User: The target is the plasmid stabilization system protein ParE from Verrucomicrobiae.

Target sequence: MPAKIYPAARERILEVWDYTEKKWGEQQADAYVRELVSEIETVSAQRHRWRPVLDEALKGVYFFRHRHHYVFFRELTKRRLGVISVLHEKMDLPARLREDAGRE

Starting nanobody: EVQLVESGGGLVQPGGSLRLSCAASGFTFSSGDQIGWVRRAPGKGEELVARIYLGDGSTYYADSVKGRFTISADISKNTAYLQMNSLRVEDTAVYYCARGRRGRGGFVLYDIWGQGTLVTVSS

Structure prediction before any mutation:
Amino acid sequence: MPAKIYPAARERILEVWDYTEKKWGEQQADAYVRELVSEIETVSAQRHRWRPVLDEALKGVYFFRHRHHYVFFRELTKRRLGVISVLHEKMDLPARLREDAGRE
Amino acid sequence: EVQLVESGGGLVQPGGSLRLSCAASGFTFSSGDQIGWVRRAPGKGEELVARIYLGDGSTYYADSVKGRFTISADISKNTAYLQMNSLRVEDTAVYYCARGRRGRGGFVLYDIWGQGTLVTVSS
Repeated sequence: MPAKIYPAARERILEVWDYTEKKWGEQQADAYVRELVSEIETVSAQRHRWRPVLDEALKGVYFFRHRHHYVFFRELTKRRLGVISVLHEKMDLPARLREDAGRE
Repeated sequence: EVQLVESGGGLVQPGGSLRLSCAASGFTFSSGDQIGWVRRAPGKGEELVARIYLGDGSTYYADSVKGRFTISADISKNTAYLQMNSLRVEDTAVYYCARGRRGRGGFVLYDIWGQGTLVTVSS
């Protein structure tokens, strides 16, 4: 049941790791990314946490918040998510999501 | 802690009225915000029923509620409202308040949500 991580989301996760490593070191960066990936798997079974994006071009896209990041995803099967993007809360979320969703 | 808290839901007969409130805490509504009311009926997906842009007060209503629901906001009280008149059984749903921002490219993402308030319209 591991999530599918699409190309744009993979790049975003690497950016999260890089930023965290520069600020707090390698061990914190590893721990945070591990935590983020674990939370994605947890949320796949917790539909009450799913919030819709509510945009016509992004039908079927949902998100949840983990600390200071928003994780955007589609449901691929009942127990598997396709992660489209991971964006920091201070980014221009609609613009960056539109860019990342174009790279699925 | 950033929150939206809805209130005012309850049981009402068809043809009745309710007024929902949405209070923000941990942040302040600003002129760049879109405030929306989204409902989820049993067994159905989410529907944006009303939206107000706080910059100029412009509004949107879904066809299913147009003429019956009115969205408003009082920035000084950090609160938004949904006046629901002429309620019908099909208006039965959990109603969520959500704050959104428009990004470059014109699309609005609702990134802060309340936990919802139940409205039941039944004889």

Reply: All structures and changes in binding here are predictions, not measurements.

User: Numbering each chain sequentially, what does G103R+L109I do in the nanobody's CDR3 loop?

Reply: The variant is predicted to bind much more weakly, so the starting design remains the reference. There, binder L109 rests against the hydrophobic target residues V53, F72, L93 and P94, while binder G103 only grazes the target. The variant has no reliable pose, so contacts cannot explain the loss.

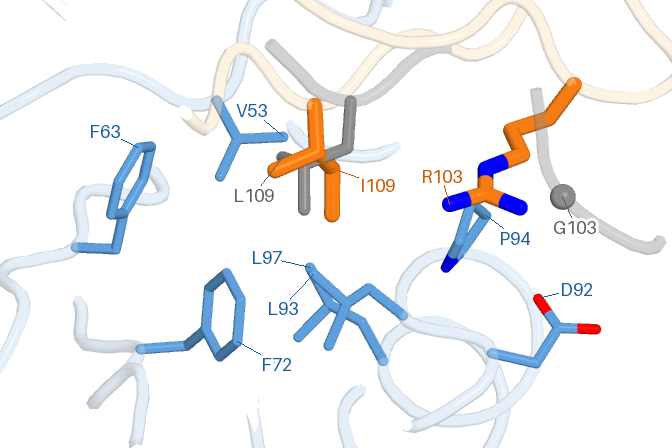
L109I and G103R, with old side chains in gray, new ones in orange, and target residues including V53, F72, L93 and P94 in blue. These views use one predicted model apiece and draw its polar contacts as dashes; some don't hold up in repeat predictions, and the text doesn't count them.

User: What about R104K+D111M?

Reply: Predicted affinity is lower. Binder R104 has a backbone hydrogen bond with target D92 and a salt bridge to target E99, whereas lysine merely lies against D92. Methionine touches target F63, Y70 and L93 but lacks the aspartate's backbone hydrogen bond with Y70. The lost polar contacts may outweigh the gains, which include a backbone hydrogen bond from binder G105 to target R98.

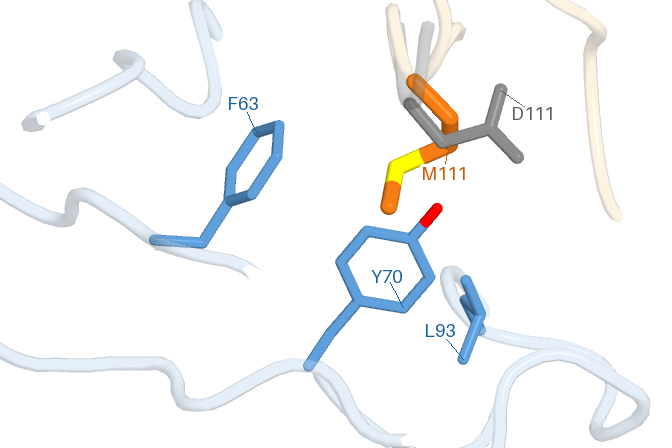
D111M beside target F63, Y70 and L93.

User: How does L109R+Y110I fare?

Reply: It is predicted to bind far more weakly, and no dependable pose emerges. Binder Y110 only brushes target L54 and F63 in the reference, but binder L109 sits on a hydrophobic patch. A charge is plausibly unwelcome there, though this trial cannot separate the mutations.

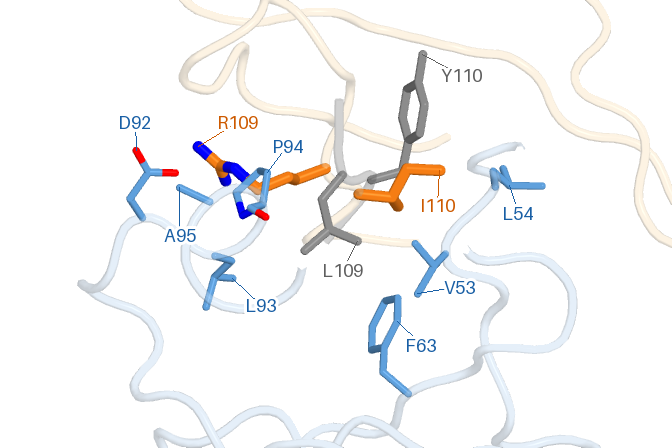
L109R and Y110I laid onto the reference pose, near target V53, L54, F63 and L93.

User: And V108T+L109D?

Reply: Predicted affinity is again much lower, with the binding position uncertain. Binder V108 originally just reaches target V53. The likelier problem is the aspartate, which would have to shed water to occupy leucine's nonpolar site.

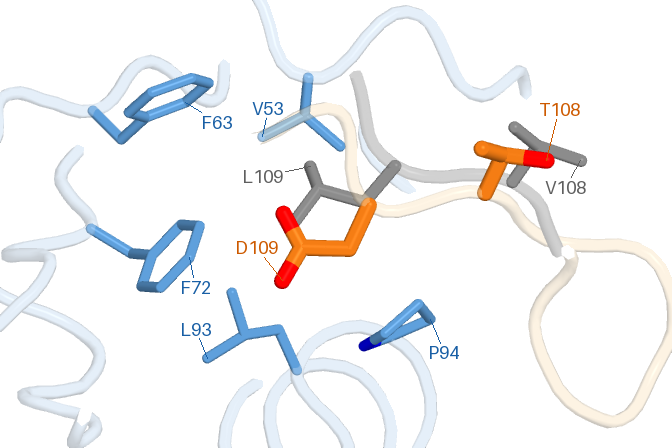
L109D and V108T laid onto the reference pose, near target V53, F63, F72 and L93.

User: What happens with G103Y+D111W?

Reply: This variant is predicted to bind more weakly. The tyrosine reaches target L93 and P94 and hydrogen-bonds to the backbone of target E89. The tryptophan meets target F63 but gives up the aspartate's contacts with target Y70. Binder R104 also loses its bonds to target D92 and E99, so the added bulk seems to cost more than it brings.

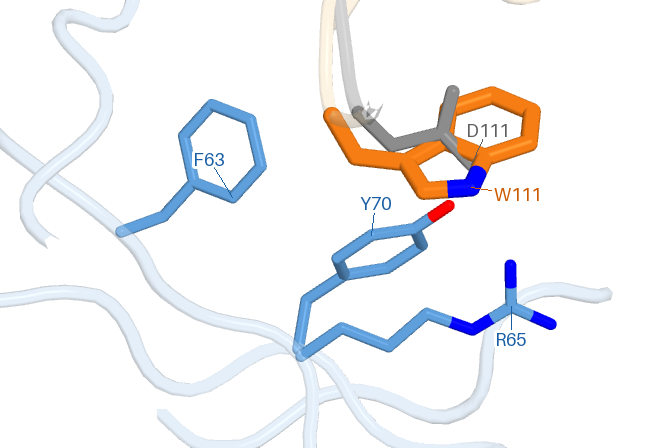
D111W near target F63, R65 and Y70, with the old binder laid onto the new pose.

User: What does R101L+F107M do?

Reply: Predicted affinity is far lower. Binder F107 spans target V53, D55, L58, P94, L97 and R98, of which methionine keeps only V53, P94 and L97. Binder position 101 is marginal to the interface before and after. The pose moves and binder R104 loses its bonds to target D92 and E99, which may compound the thinner packing.

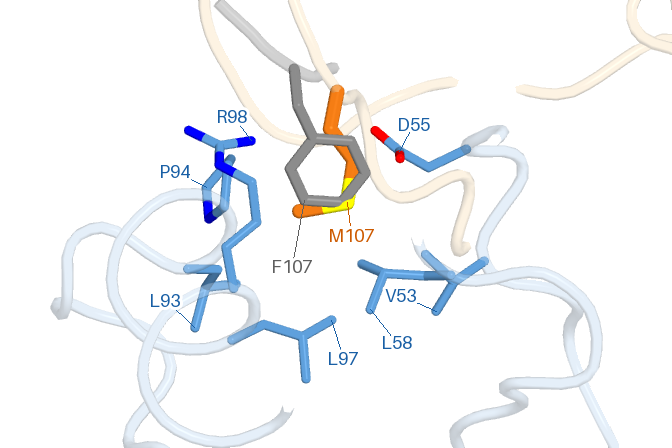
F107M among target V53, D55, L58, P94, L97 and R98.

User: How about F107Y+Y110W?

Reply: Predicted affinity is about the same, and the reference stays. The tyrosine retains only target P94 and R98 from phenylalanine's contacts. However, the tryptophan settles against target L54, while binder R101 gains contact with target L93 and a hydrogen bond to the backbone of target E89. Gains and losses may cancel.

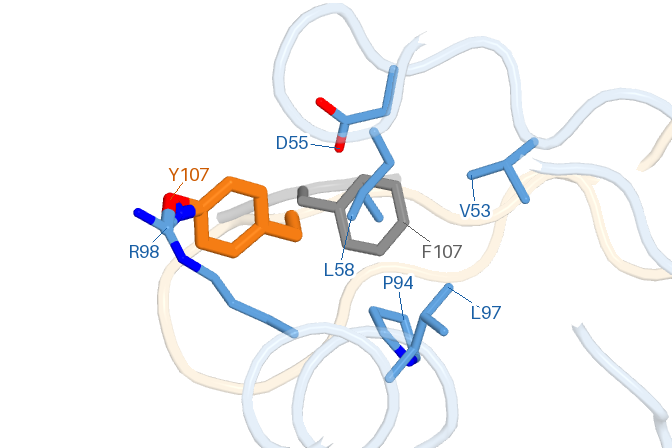
F107Y with target V53, L58, P94 and R98.

User: What comes of R104P+F107G?

Reply: The nanobody is predicted to bind much more weakly. Glycine leaves only a faint touch on target P94 where the ring had packed broadly. Proline lies against target D92 without arginine's hydrogen bond or salt bridge, and binder D111 loses its backbone hydrogen bond with target Y70. New contact between binder L109 and target F63 apparently cannot compensate.

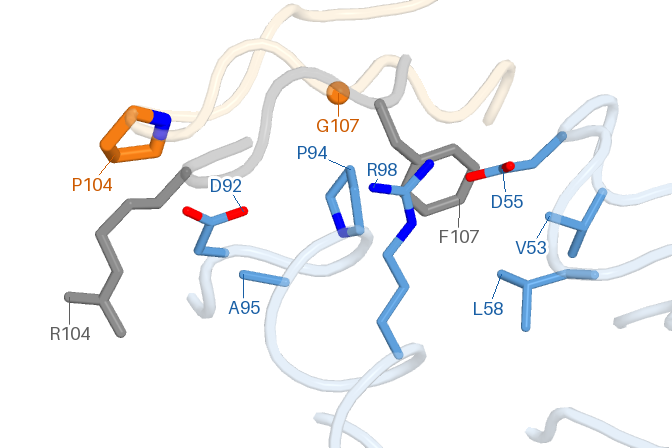
F107G and R104P near target V53, L58, D92 and P94.

User: And G103H+F107L?

Reply: This pair is predicted to bind more tightly and becomes the reference. Where glycine made little contact, histidine packs against target Y70 and L93 and hydrogen-bonds to Y70 and the backbone of target E89. Leucine keeps target V53, D55, L58 and P94, trading L97 and R98 for L93.

The pose shifts too. Binder R104 exchanges its earlier bonds for packing against target M91 and D92 and a backbone-to-backbone hydrogen bond with target L93. Binder R40 also escapes the like charge of target R51. Histidine's compact polar ring and leucine's nonpolar chain appear to suit their sites, but neither can be credited alone.

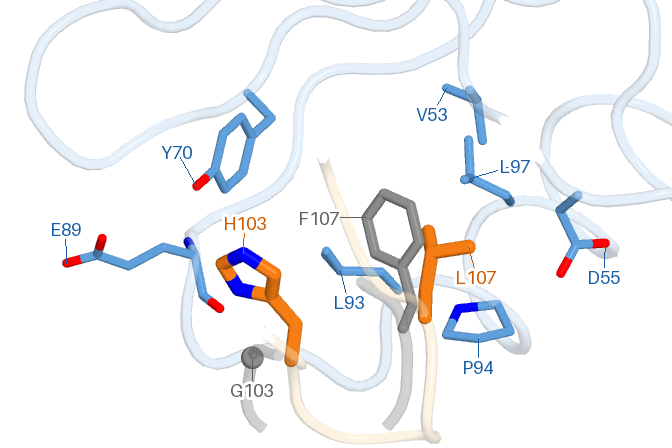
F107L and G103H near target V53, Y70, E89 and L93, with the old binder laid onto the new pose.

User: From that reference, what does R104K+G105A do?

Reply: Predicted affinity is much lower. Lysine keeps contact with target D92 but loses target M91 and the backbone bond to target L93. Alanine presses on target P94, which glycine only skimmed, and binder L107 leaves target V53 and L58. Even these modest substitutions may reshape the loop.

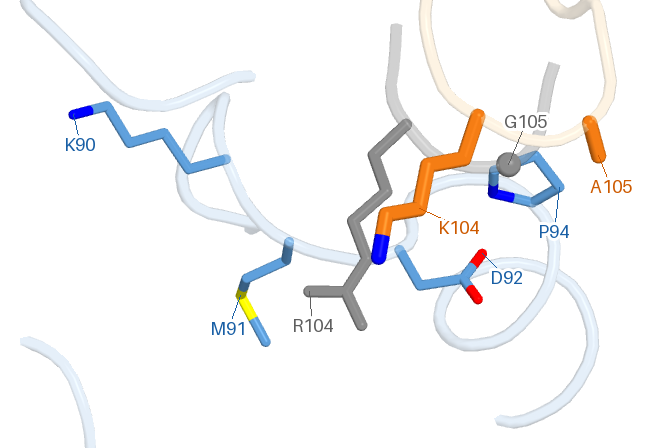
R104K and G105A beside target K90, M91, D92 and P94.

User: What is the outcome of R104Y+L107N?

Reply: It is predicted to bind far more weakly. Tyrosine hardly engages the target and lacks the backbone bond to target L93. Asparagine finds no lasting contact, probably being too polar for leucine's site. Binder H103 loses target Y70 and binder V38 loses target L54, although binder D111 gains bonds to target R65 and Y70.

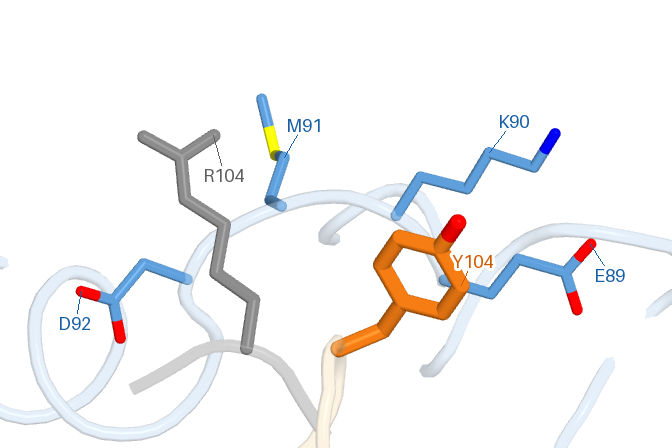
R104Y beside target E89, K90, M91 and D92.

User: How does R104W+G105N compare?

Reply: Its predicted affinity is far lower. Tryptophan covers target M91, D92 and P94, yet the backbone bond to target L93 is gone. Asparagine, like glycine, scarcely meets the target. Binder L107 again loses target V53 and L58, suggesting that the loop's seating matters more than extra bulk.

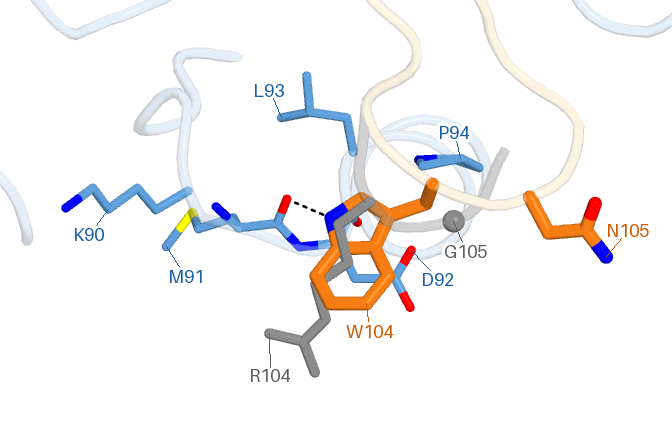
R104W and G105N with target M91, D92, L93 and P94.

User: What about H103G+Y110F?

Reply: The variant is predicted to bind much more weakly. Phenylalanine rests on target L54 just as tyrosine does, but glycine forfeits histidine's contacts with target Y70, E89 and L93. Binder R104 also loses target M91 and its backbone bond to L93. Removing histidine is the likelier cause, and a new salt bridge from binder D111 to target R65 does not rescue the variant.

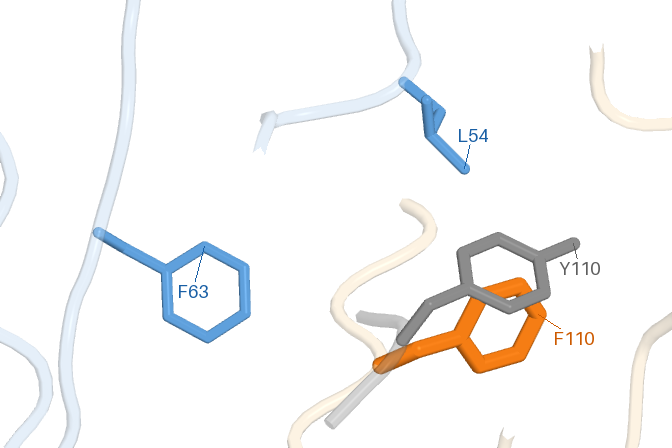
Y110F next to target L54 and F63.

User: And G105S+Y110V?

Reply: Predicted affinity is much lower, with no trustworthy pose to explain why. Serine might restrict the loop near target D92 and P94, or valine might fail to replace the ring lying on target L54.

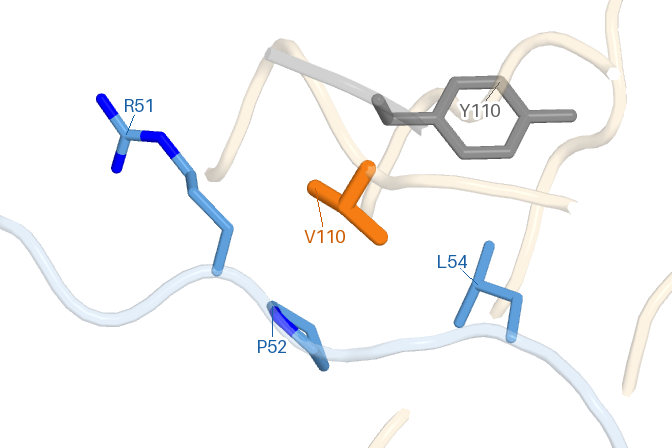
Y110V near target R51, P52 and L54.

User: What does Q34Y+D111E do?

Reply: Predicted affinity is higher, and both mutations enter the reference. In the previous reference, binder D111 only grazes target R51. Glutamate, one carbon longer, forms a salt bridge with target R65, hydrogen-bonds to target Y70, and packs against target F63 and Y70. Binder E46 also gains a hydrogen bond to target Y62. Binder position 34, in CDR1, has no stable target contact either way, so glutamate's reach is the more plausible explanation, though it is not tested alone.

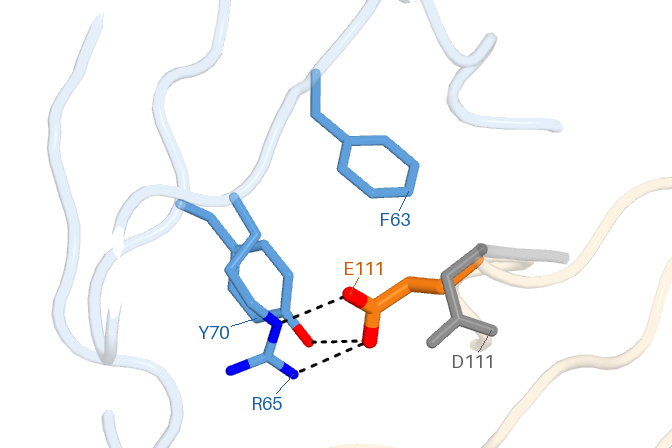
D111E with target F63, R65 and Y70.

User: On that background, how does R104M+G105N fare?

Reply: It is predicted to bind more weakly. Asparagine adds a hydrogen bond to target D92, but methionine touches only D92, losing target M91 and the backbone bond to target L93. Binder L107 slips off target V53 and L58, and binder L109 off target F72, again suggesting a displaced loop.

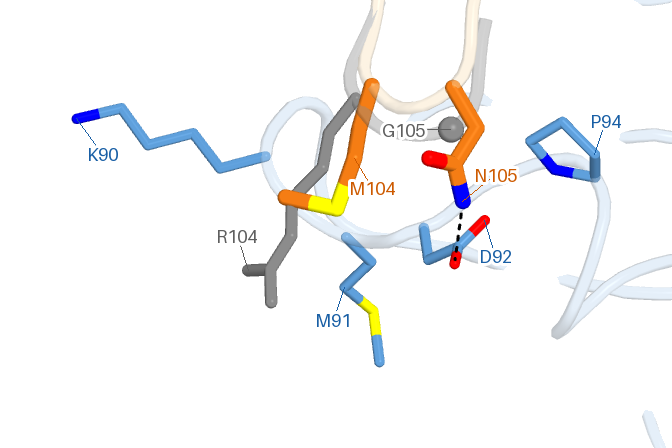
R104M and G105N beside target K90, M91, D92 and P94.

User: What happens with R104L+Y110H?

Reply: Predicted affinity is essentially unchanged, so the reference stands. Leucine reproduces arginine's packing against target M91 and D92 and its backbone bond to target L93, while histidine takes over tyrosine's contact with target L54. A positive charge at binder position 104 therefore seems dispensable in this pose.

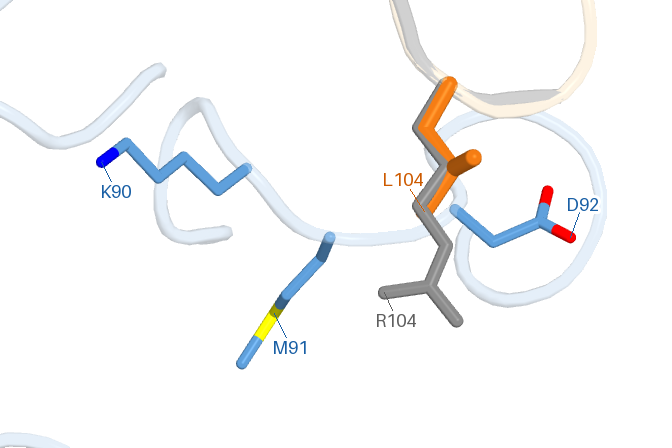
R104L beside target K90, M91 and D92.

User: Which design is best overall?

Reply: The nanobody carrying Q34Y+G103H+F107L+D111E is predicted to bind much more tightly than the start, and its interface is modelled with confidence.

Final sequence: EVQLVESGGGLVQPGGSLRLSCAASGFTFSSGDYIGWVRRAPGKGEELVARIYLGDGSTYYADSVKGRFTISADISKNTAYLQMNSLRVEDTAVYYCARGRRHRGGLVLYEIWGQGTLVTVSS

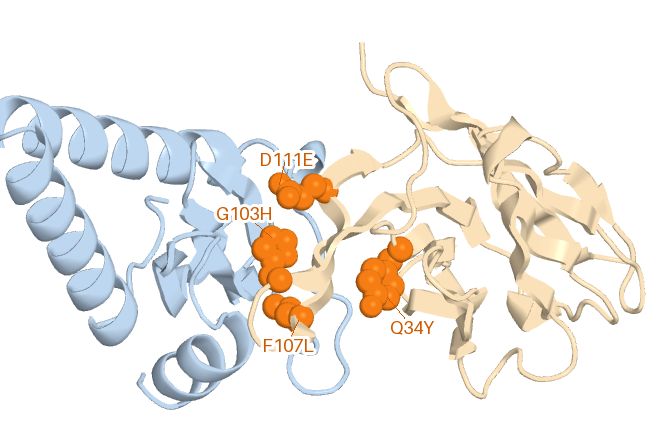
The whole final complex, with the target in pale blue, the binder in pale orange, and side chains that differ from the start as orange spheres.

User: What does this target want from a binder?

Reply: The predictions favor a CDR3 that combines hydrophobic packing with well-placed polar groups, although paired mutations make each preference an inference. Binder L107 covers target V53, L58, L93 and P94, and binder L109 meets target F63, Y70 and F72. Binder H103 offers a small hydrogen-bonding ring to target Y70, and binder E111 an acid long enough to engage target R65 and Y70.

At binder position 104, arginine or leucine can preserve the backbone bond to target L93. At binder position 110, a ring against target L54 appears suitable. Binder framework residues V38, L48 and W113 also gather around L54, while binder E46 contacts target P52 and Y62.

The predictions argue against glycine or asparagine at binder position 107 and against removing binder H103. They also favor leaving binder L109 and G105 alone: every variant that changes either has lower predicted affinity, even with replacements as mild as isoleucine and alanine, respectively.